The target is a cupin type-2 domain-containing protein from Simkania.

Target sequence: MEKRFHFQAMEWEPIKNKLSIRQVDGKNITILNAQFEKGCLVERHQHANEQVSYVLKGCLKGTVGENEYLLKEGDAILIPPNIPHDWKALEDTITLEVFSPTREKPQFND

Starting nanobody, numbered sequentially along the chain: QVQLVESGGGLVQAGGSLRLSCAASGSISSFRVVGWYRQAPGKQRELVAAIIFFVGIDYADSVKGRFTLSRDNAKNTVYLQMNSLKPEDTAVYYCNVRRGGSYWGQGTQVTVSS

Structure prediction before any mutation:
């Protein structure tokens, strides 16, 4: 069944200092907005999900694999599964993040 | 409704180690944040370590290199391995999971004597 949602009506959920999200999980895809305050650091990490990060507003600097990137409004980067990456917000930044497979899978039961 | 049960706290000498466990009950398919907070007497509750799906593992600066956060999906359990303990690590440690709302355990006391 299709499902409509309004990101602008969703409240921001703080997940760490200087970083909040609002998230929808589908069967195969997770989509979320991330709100970074200037100076927010996302330390080097990786995951099995393929990820696309699309900058809606602001500017991110970071590393994917061994390459450095500067992402401004309208830029997007596809991050393959299990590739380490990190980010720093150079200004207040809002992104659209897409993950496949979805984040909604058993975390403690499977 | 998620129930969380912490265990593994206790009294230990400085330089020692403890392993905290948090067993989750209830039917939860995923959480955005899973981790540990602590509150020392007279201080506010502070982050110790959290697994954040989107971000990876976030550690407080005061515990980096000494504490290791992990989880066992088959056992529905989150662990905090605490090595090289210092008296300033003395606190009540709380398990925390978040998906929209927040769920907290009852806390387990960790006391580090010099």
């Amino acid at each position: 069944m299709e499902k409509r949602f309004h990101f602008q009506a969703m409240e921001w959920e703080p997940i760490k200092n200087k970083l909040s999200i609002r998230q929808v999980d589908g069967k195969n895809i997770t989509i979320l907005n991330a709100q970074f305050e200037k100076g927010c650091l996302v330390e080097r990490h990786q995951h099995a999900n393929e990820q696309v990060s699309y900058v809606l507003k602001g500017c991110l600097k970071g590393t994917v694999g061994e390459n450095e990137y500067l992402l401004k409004e309208g830029d997007a980067i596809l991050i393959p599964p299990n590739i380490p990456h990190d980010w720093k917000a150079l200004e207040d930044t809002i992104t659209l993040e897409v993950f496949s497979p979805t984040r909604e899978k058993p975390q403690f039961n499977d | 409704q998620v129930q969380l049960v912490e265990s593994g706290g206790g009294l230990v000498q400085a330089g020692g180690s403890l392993r905290l466990s948090c067993a989750a009950s209830g039917s939860i398919s995923s959480f955005r944040v899973v981790g540990w907070y602590r509150q020392a007497p007279g201080k506010q509750r502070e982050l110790v370590a959290a697994i954040i799906f989107f971000v990876g593992i976030d550690y407080a600066d005061s515990v980096k290199g000494r504490f290791t956060l992990s989880r066992d999906n088959a056992k529905n359990t989150v662990y905090l391995q605490m090595n090289s303990l210092k008296p300033e690590d003395t606190a009540v440690y709380y398990c925390n999971v978040r998906r929209g709302g927040s769920y907290w355990g009852q806390g387990t006391q960790v006391t580090v004597s010099s």

All structures and effects on binding described here are computed predictions, not measurements.

## Variant 1: S29H and R32Y

In the binder's CDR1, S29 only grazes the target's E104–Q107 loop. Binder R32 forms a salt bridge with target E13, hydrogen bonds to Q23 and packs against I21, Q23 and the like-charged R103. With S29H and R32Y, predicted affinity rises, and both are kept. H29 rests on target P106, and Y32 against E13, I21 and Q23. Tyrosine plausibly preserves the packing without the repulsion, although binder R99 now lies near target R103.

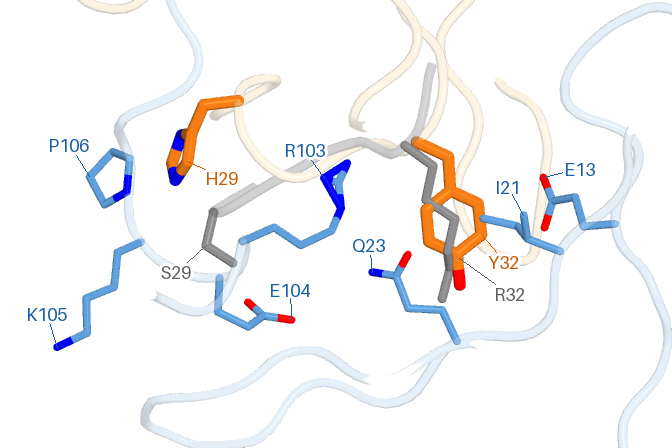
R32Y and S29H by target E13, I21, Q23, R103 and P106, with old side chains gray, new ones orange and target residues blue. The close-ups each come from a single predicted structure, whose polar contacts are dashed; only those that persist from model to model count as bonds in the text.

## Variant 2: F54M and R99S

Binder F54, in CDR2, packs against target L32, E97 and F99, and its backbone hydrogen bonds to H45. Binder R99, in CDR3, pairs with target D25. F54M with R99S is predicted to destabilize the complex severely. No reliable binding mode emerges, perhaps because a rigid ring and a salt bridge disappear together.

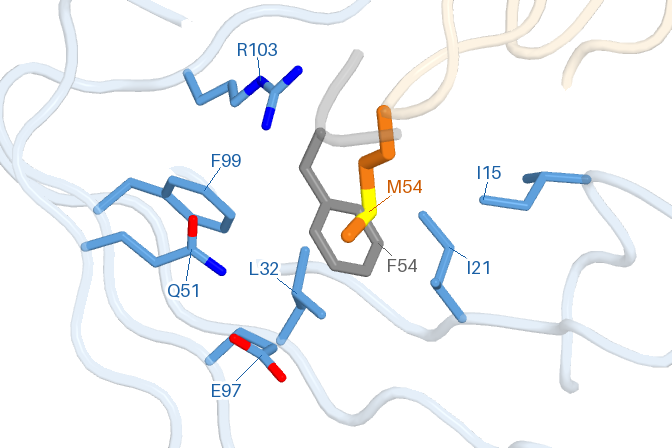
F54M near target I21, L32, E97 and F99.

## Variant 3: G56W and G100A

G56W replaces a CDR2 glycine that skims target H45, and G100A a CDR3 glycine whose backbone hydrogen bonds to target E13. Predicted affinity falls steeply, and the binder cannot be placed with confidence. Either site may need glycine's small size or backbone freedom.

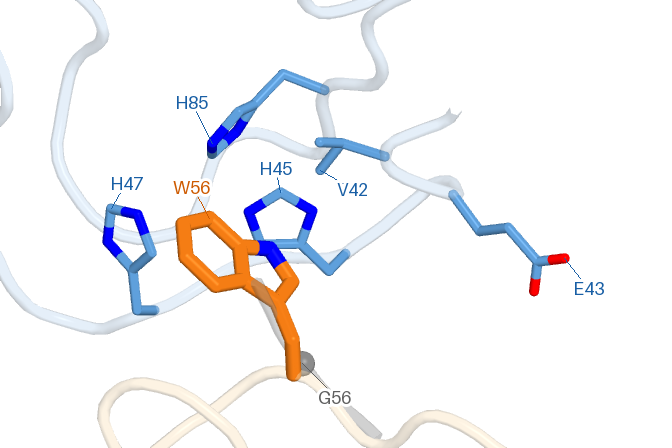
G56W laid onto the earlier pose, near target V42, E43 and H45.

## Variant 4: F54L and R99K

F54L keeps a hydrophobic residue against target L32 and F99, while R99K keeps the charge that pairs with target D25. Predicted binding is greatly reduced, with no dependable pose. Hydrophobicity and charge alone seem insufficient, so shape may matter at one or both sites.

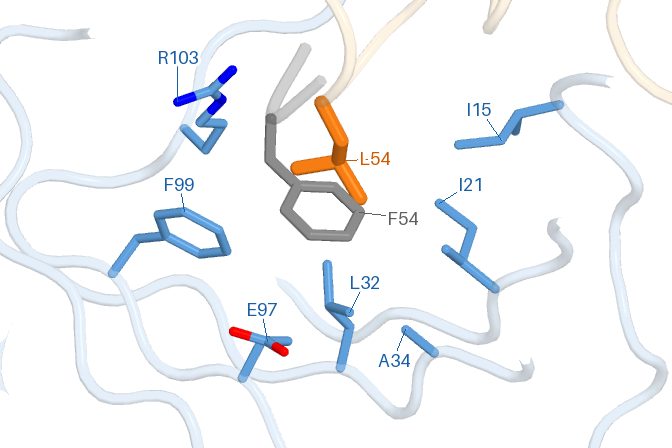
F54L near target I21, L32 and F99.

## Variant 5: H29E and F31W

H29E changes the residue resting on target P106, and F31W the one whose backbone hydrogen bonds to target R103. Predicted affinity falls. E29 only brushes R103 and W31 only brushes P106, though binder F54 picks up target I21. Looser CDR1 contact with the target loop is the likely cost.

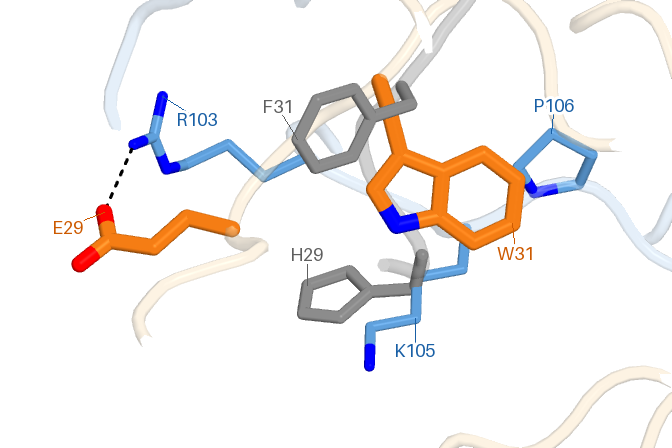
H29E and F31W by target R103, K105 and P106, with the old binder laid onto the new pose.

## Variant 6: F53W and G56A

Binder F53 packs against target F99 and R103, while binder G56 skims target H45. Together, F53W and G56A are predicted to destabilize the complex greatly. The pose becomes uncertain. Both add bulk to CDR2, so crowding is one possible cause.

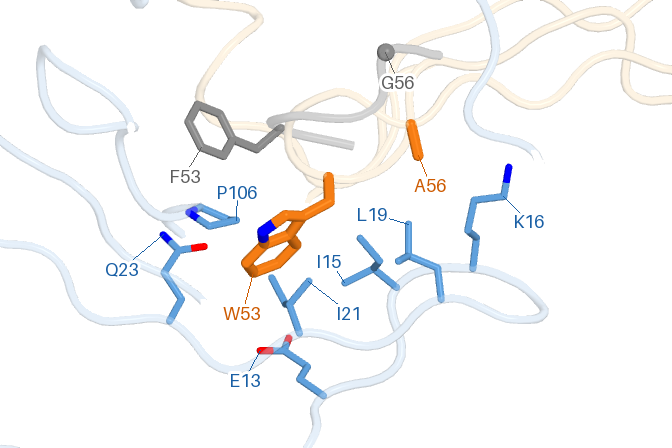
F53W and G56A, with target I15, K16, L19 and I21.

## Variant 7: I57V and R98Y

I57V trims a CDR2 residue with no lasting target contact. R98Y replaces a CDR3 arginine that hydrogen bonds to the backbone of target P14 and I15. Predicted affinity rises sharply, and both join the best design so far. Y98 lies against target E13 and P14, binder F54 gains target I21, and V57 still makes no steady contact. An aromatic face suits proline, making Y98 the likelier contributor, though it is not tested alone.

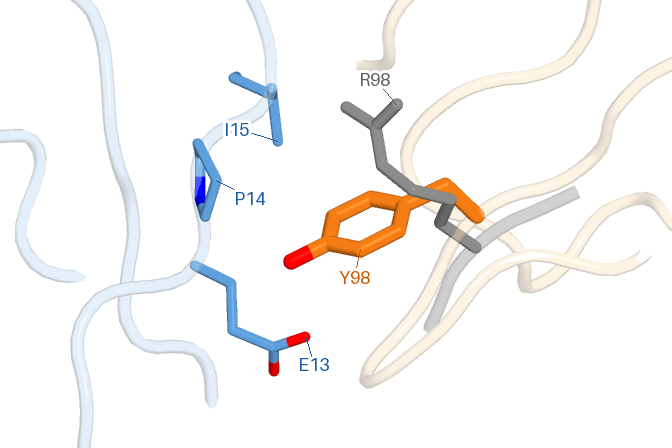
R98Y beside target E13, P14 and I15.

## Variant 8: F54L and Y98R

Binder F54 now sits among target I15, I21, L32 and F99, with binder Y98 on target E13 and P14. F54L and the reversion Y98R leave predicted binding much reduced, without a trustworthy pose. Arginine at 98 allowed a confident pose earlier, so suspicion falls on the leucine.

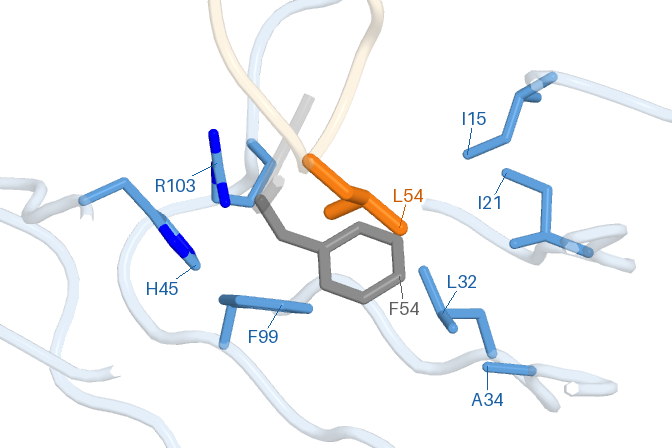
F54L near target I15, I21, L32 and F99.

## Variant 9: S30A and D58Q

S30A alters a CDR1 residue whose backbone hydrogen bonds to target R103, and D58Q a CDR2 residue at the fringe of target K16. Predicted affinity falls a long way, and no clear pose remains. The old contacts do not explain so large a loss.

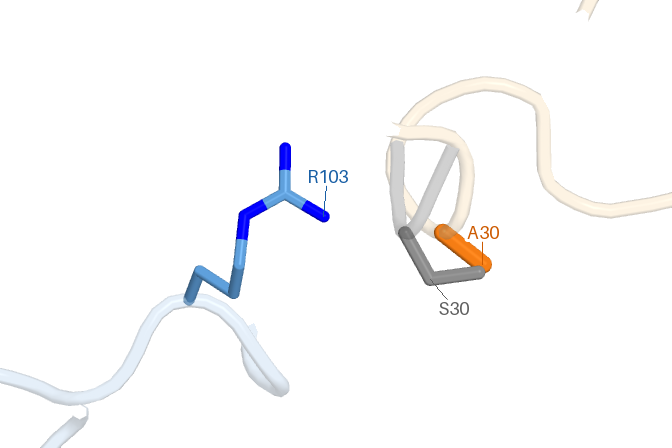
S30A laid onto the earlier pose, beside target R103.

## Variant 10: F31N and F54V

F31N and F54V replace two binder rings: F31, whose backbone bonds to target R103, and F54, set among target I15, I21, L32 and F99. The pair is predicted to destabilize the complex heavily, leaving its geometry unresolved. Valine may be too small for that hydrophobic site, and N31 could also contribute.

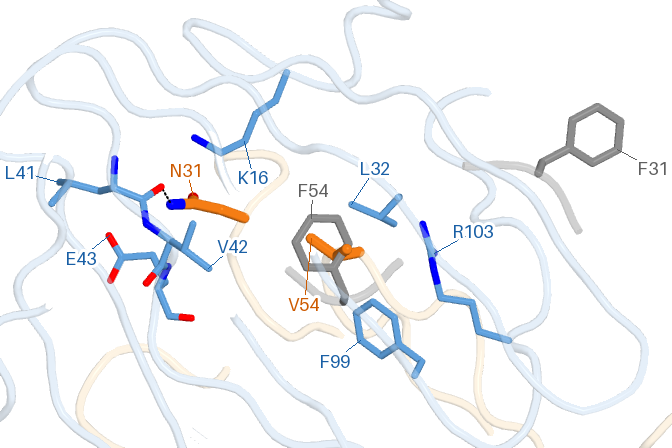
F54V and F31N, with target L32, V42, F99 and R103.

## Variant 11: F53T and V55W

Binder F53 packs against target L32, F99 and R103. Binder V55 touches target K16, and its backbone hydrogen bonds to H45. With F53T and V55W, predicted binding is improved, and both carry forward.

W55 reaches a mostly hydrophobic pocket formed by target I15, L19, A34, F36, V42 and E97, while T53 hydrogen bonds to R103. Binder F54 trades target I21 for T30 and N49, and binder H29 adds packing on target E104. Filling the pocket probably helps, and the smaller threonine may make room.

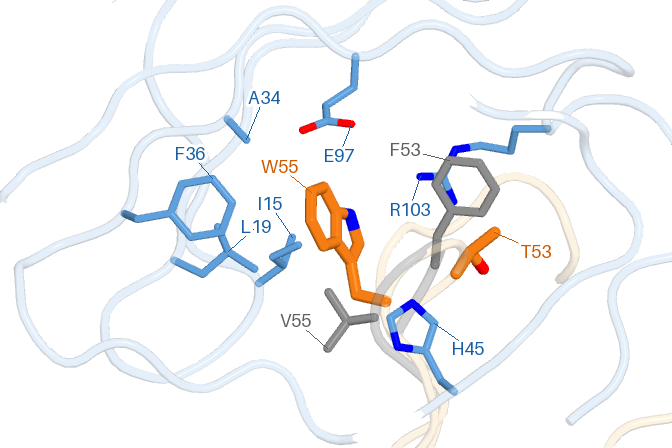
V55W and F53T, with target I15, L19, A34, F36, E97 and R103.

## Variant 12: Y32V and R99Q

Y32V shortens a residue that now hydrogen bonds to target E13 and packs against I15, I21, Q23 and R103. R99Q neutralizes one paired with target D25 and E104. Predicted affinity falls drastically, and no convincing pose is found. Valine lacks tyrosine's reach and glutamine cannot form salt bridges, so either could be responsible.

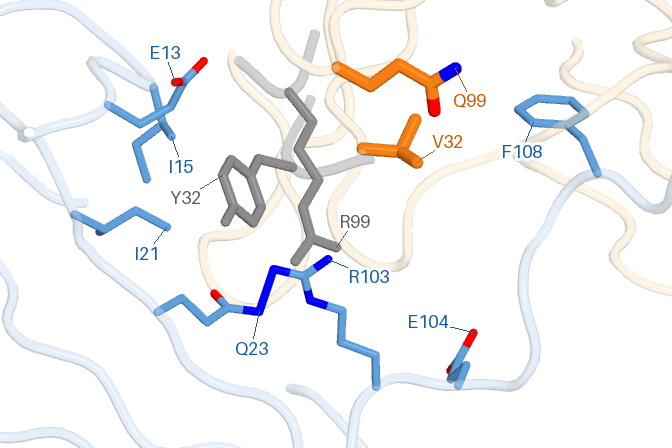
Y32V and R99Q, with target E13, I21, Q23, R103 and E104.

## Variant 13: W55Y and D58W

W55Y puts a smaller ring in the target pocket, and D58W replaces an aspartate now paired with target K16. Predicted binding is strongly reduced. Y55 keeps target I15, L19 and V42 but loses A34, F36 and E97, while W58 finds no steady partner. The binder's Y32 bond to target E13 and R99 bridge to target E104 also vanish. An underfilled pocket and lost charge pairing probably both count.

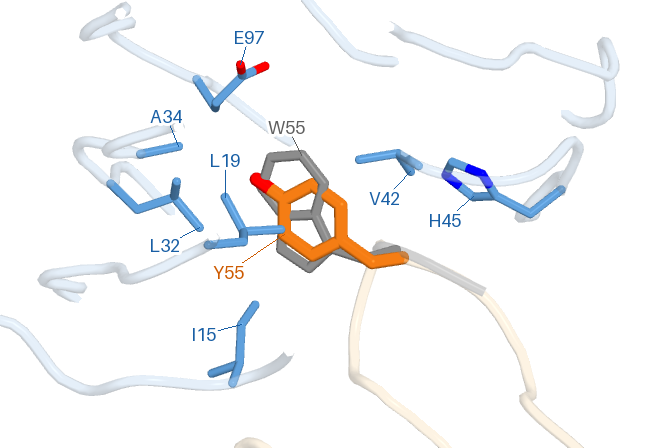
W55Y near target I15, L19, A34, V42 and E97.

## Variant 14: H29T and Y98A

Binder H29 packs on target E104 and P106 and hydrogen bonds to the E104 backbone, while binder Y98 covers target E13 and P14. H29T with Y98A is predicted to destabilize the complex markedly. T29 still engages target R103, E104 and K105, but A98 hardly reaches E13, pointing to the lost tyrosine as the larger cost. Binder Y32 and R99 again lose their bonds to target E13 and E104, respectively.

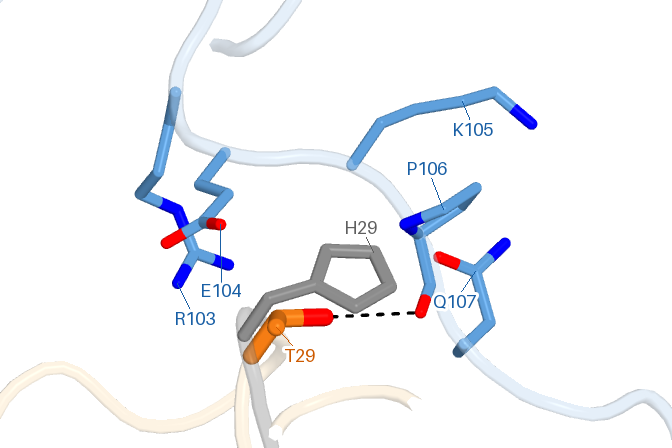
H29T beside target R103, E104, K105 and P106.

## Variant 15: Y32E and G100K

Y32E and G100K put charges at two binder positions that hydrogen bond to target E13, the second through its backbone. Predicted affinity falls dramatically, with no credible pose. Glutamate may repel E13, and lysine may not fit where glycine did.

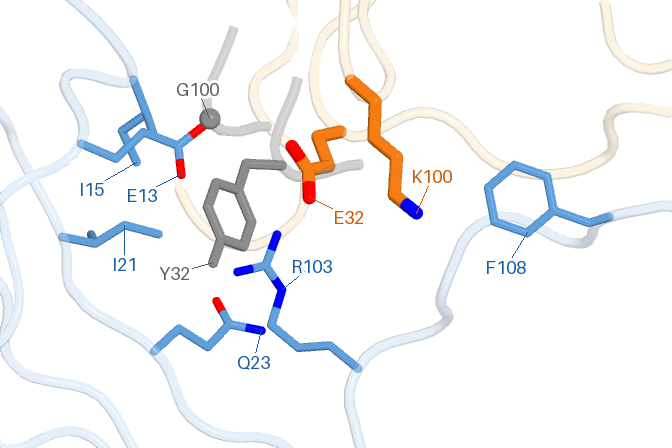
Y32E and G100K, with target E13, I15, I21, Q23 and R103.

## Variant 16: H29D and R99A

H29D replaces the ring on target E104 and P106, and R99A removes the salt bridges to target D25 and E104. Predicted binding is reduced. D29 only grazes P106, and A99 has no steady contact. The binder shifts: its A24 and I28 meet target F108 and its S30 bonds to target R103, but its Y32 and G100 lose their hydrogen bonds to target E13. A pose survives without R99, hinting that the earlier collapses involving this position owe much to the accompanying substitutions.

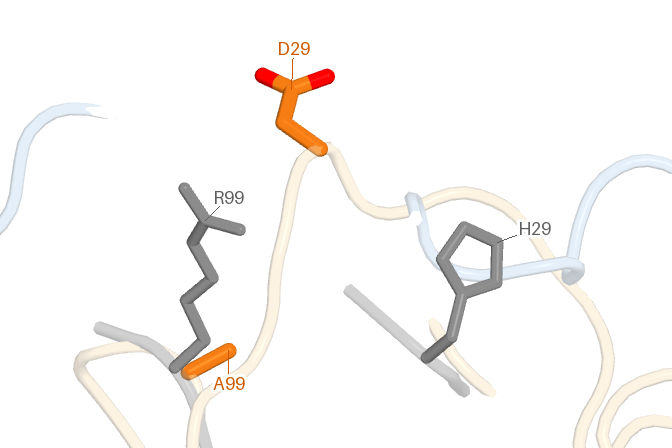
H29D and R99A, with the old binder laid onto the new pose and no target residue close enough to draw.

## The best design and what the target wants

Variant 11 is the best overall, carrying S29H, R32Y, F53T, V55W, I57V and R98Y. Its modelled interface is confident, and its predicted affinity is far above the starting nanobody's.

Final sequence: QVQLVESGGGLVQAGGSLRLSCAASGSIHSFYVVGWYRQAPGKQRELVAAIITFWGVDYADSVKGRFTLSRDNAKNTVYLQMNSLKPEDTAVYYCNVYRGGSYWGQGTQVTVSS

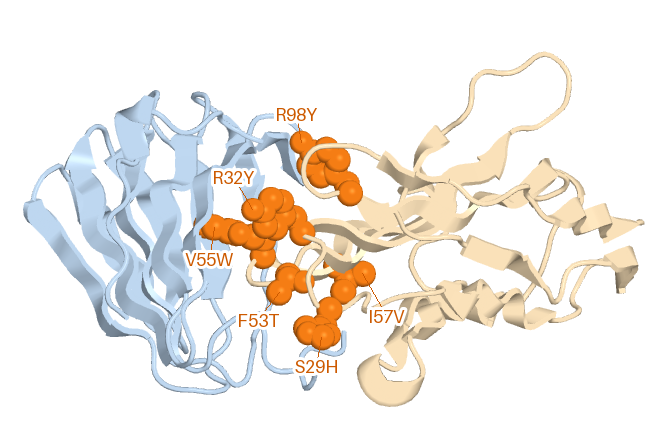
The final complex, with the target pale blue, the binder pale orange and the substituted side chains as orange spheres.

Since substitutions always come in pairs, single-position preferences are inferences. The predictions favor aromatic side chains at the heart of the binder's interface: F54 against target F99, W55 in the pocket lined by target L19, A34 and F36, Y32 across target E13, I21 and Q23, and Y98 on target P14. Around these, they favor histidine at 29 on the target's E104–P106 loop and a small hydrogen-bonding threonine at 53 beside target R103. They also support keeping the binder's charge pairs: D58 with target K16, R99 with target D25 and E104, and the untested framework K64 with target E43.

The changes to avoid are those in variants with lower predicted affinity: a non-aromatic residue at 54, a smaller side chain at 32 or 98, a smaller ring at 55, an acid at 29 or 32, and added bulk at glycines 56 and 100.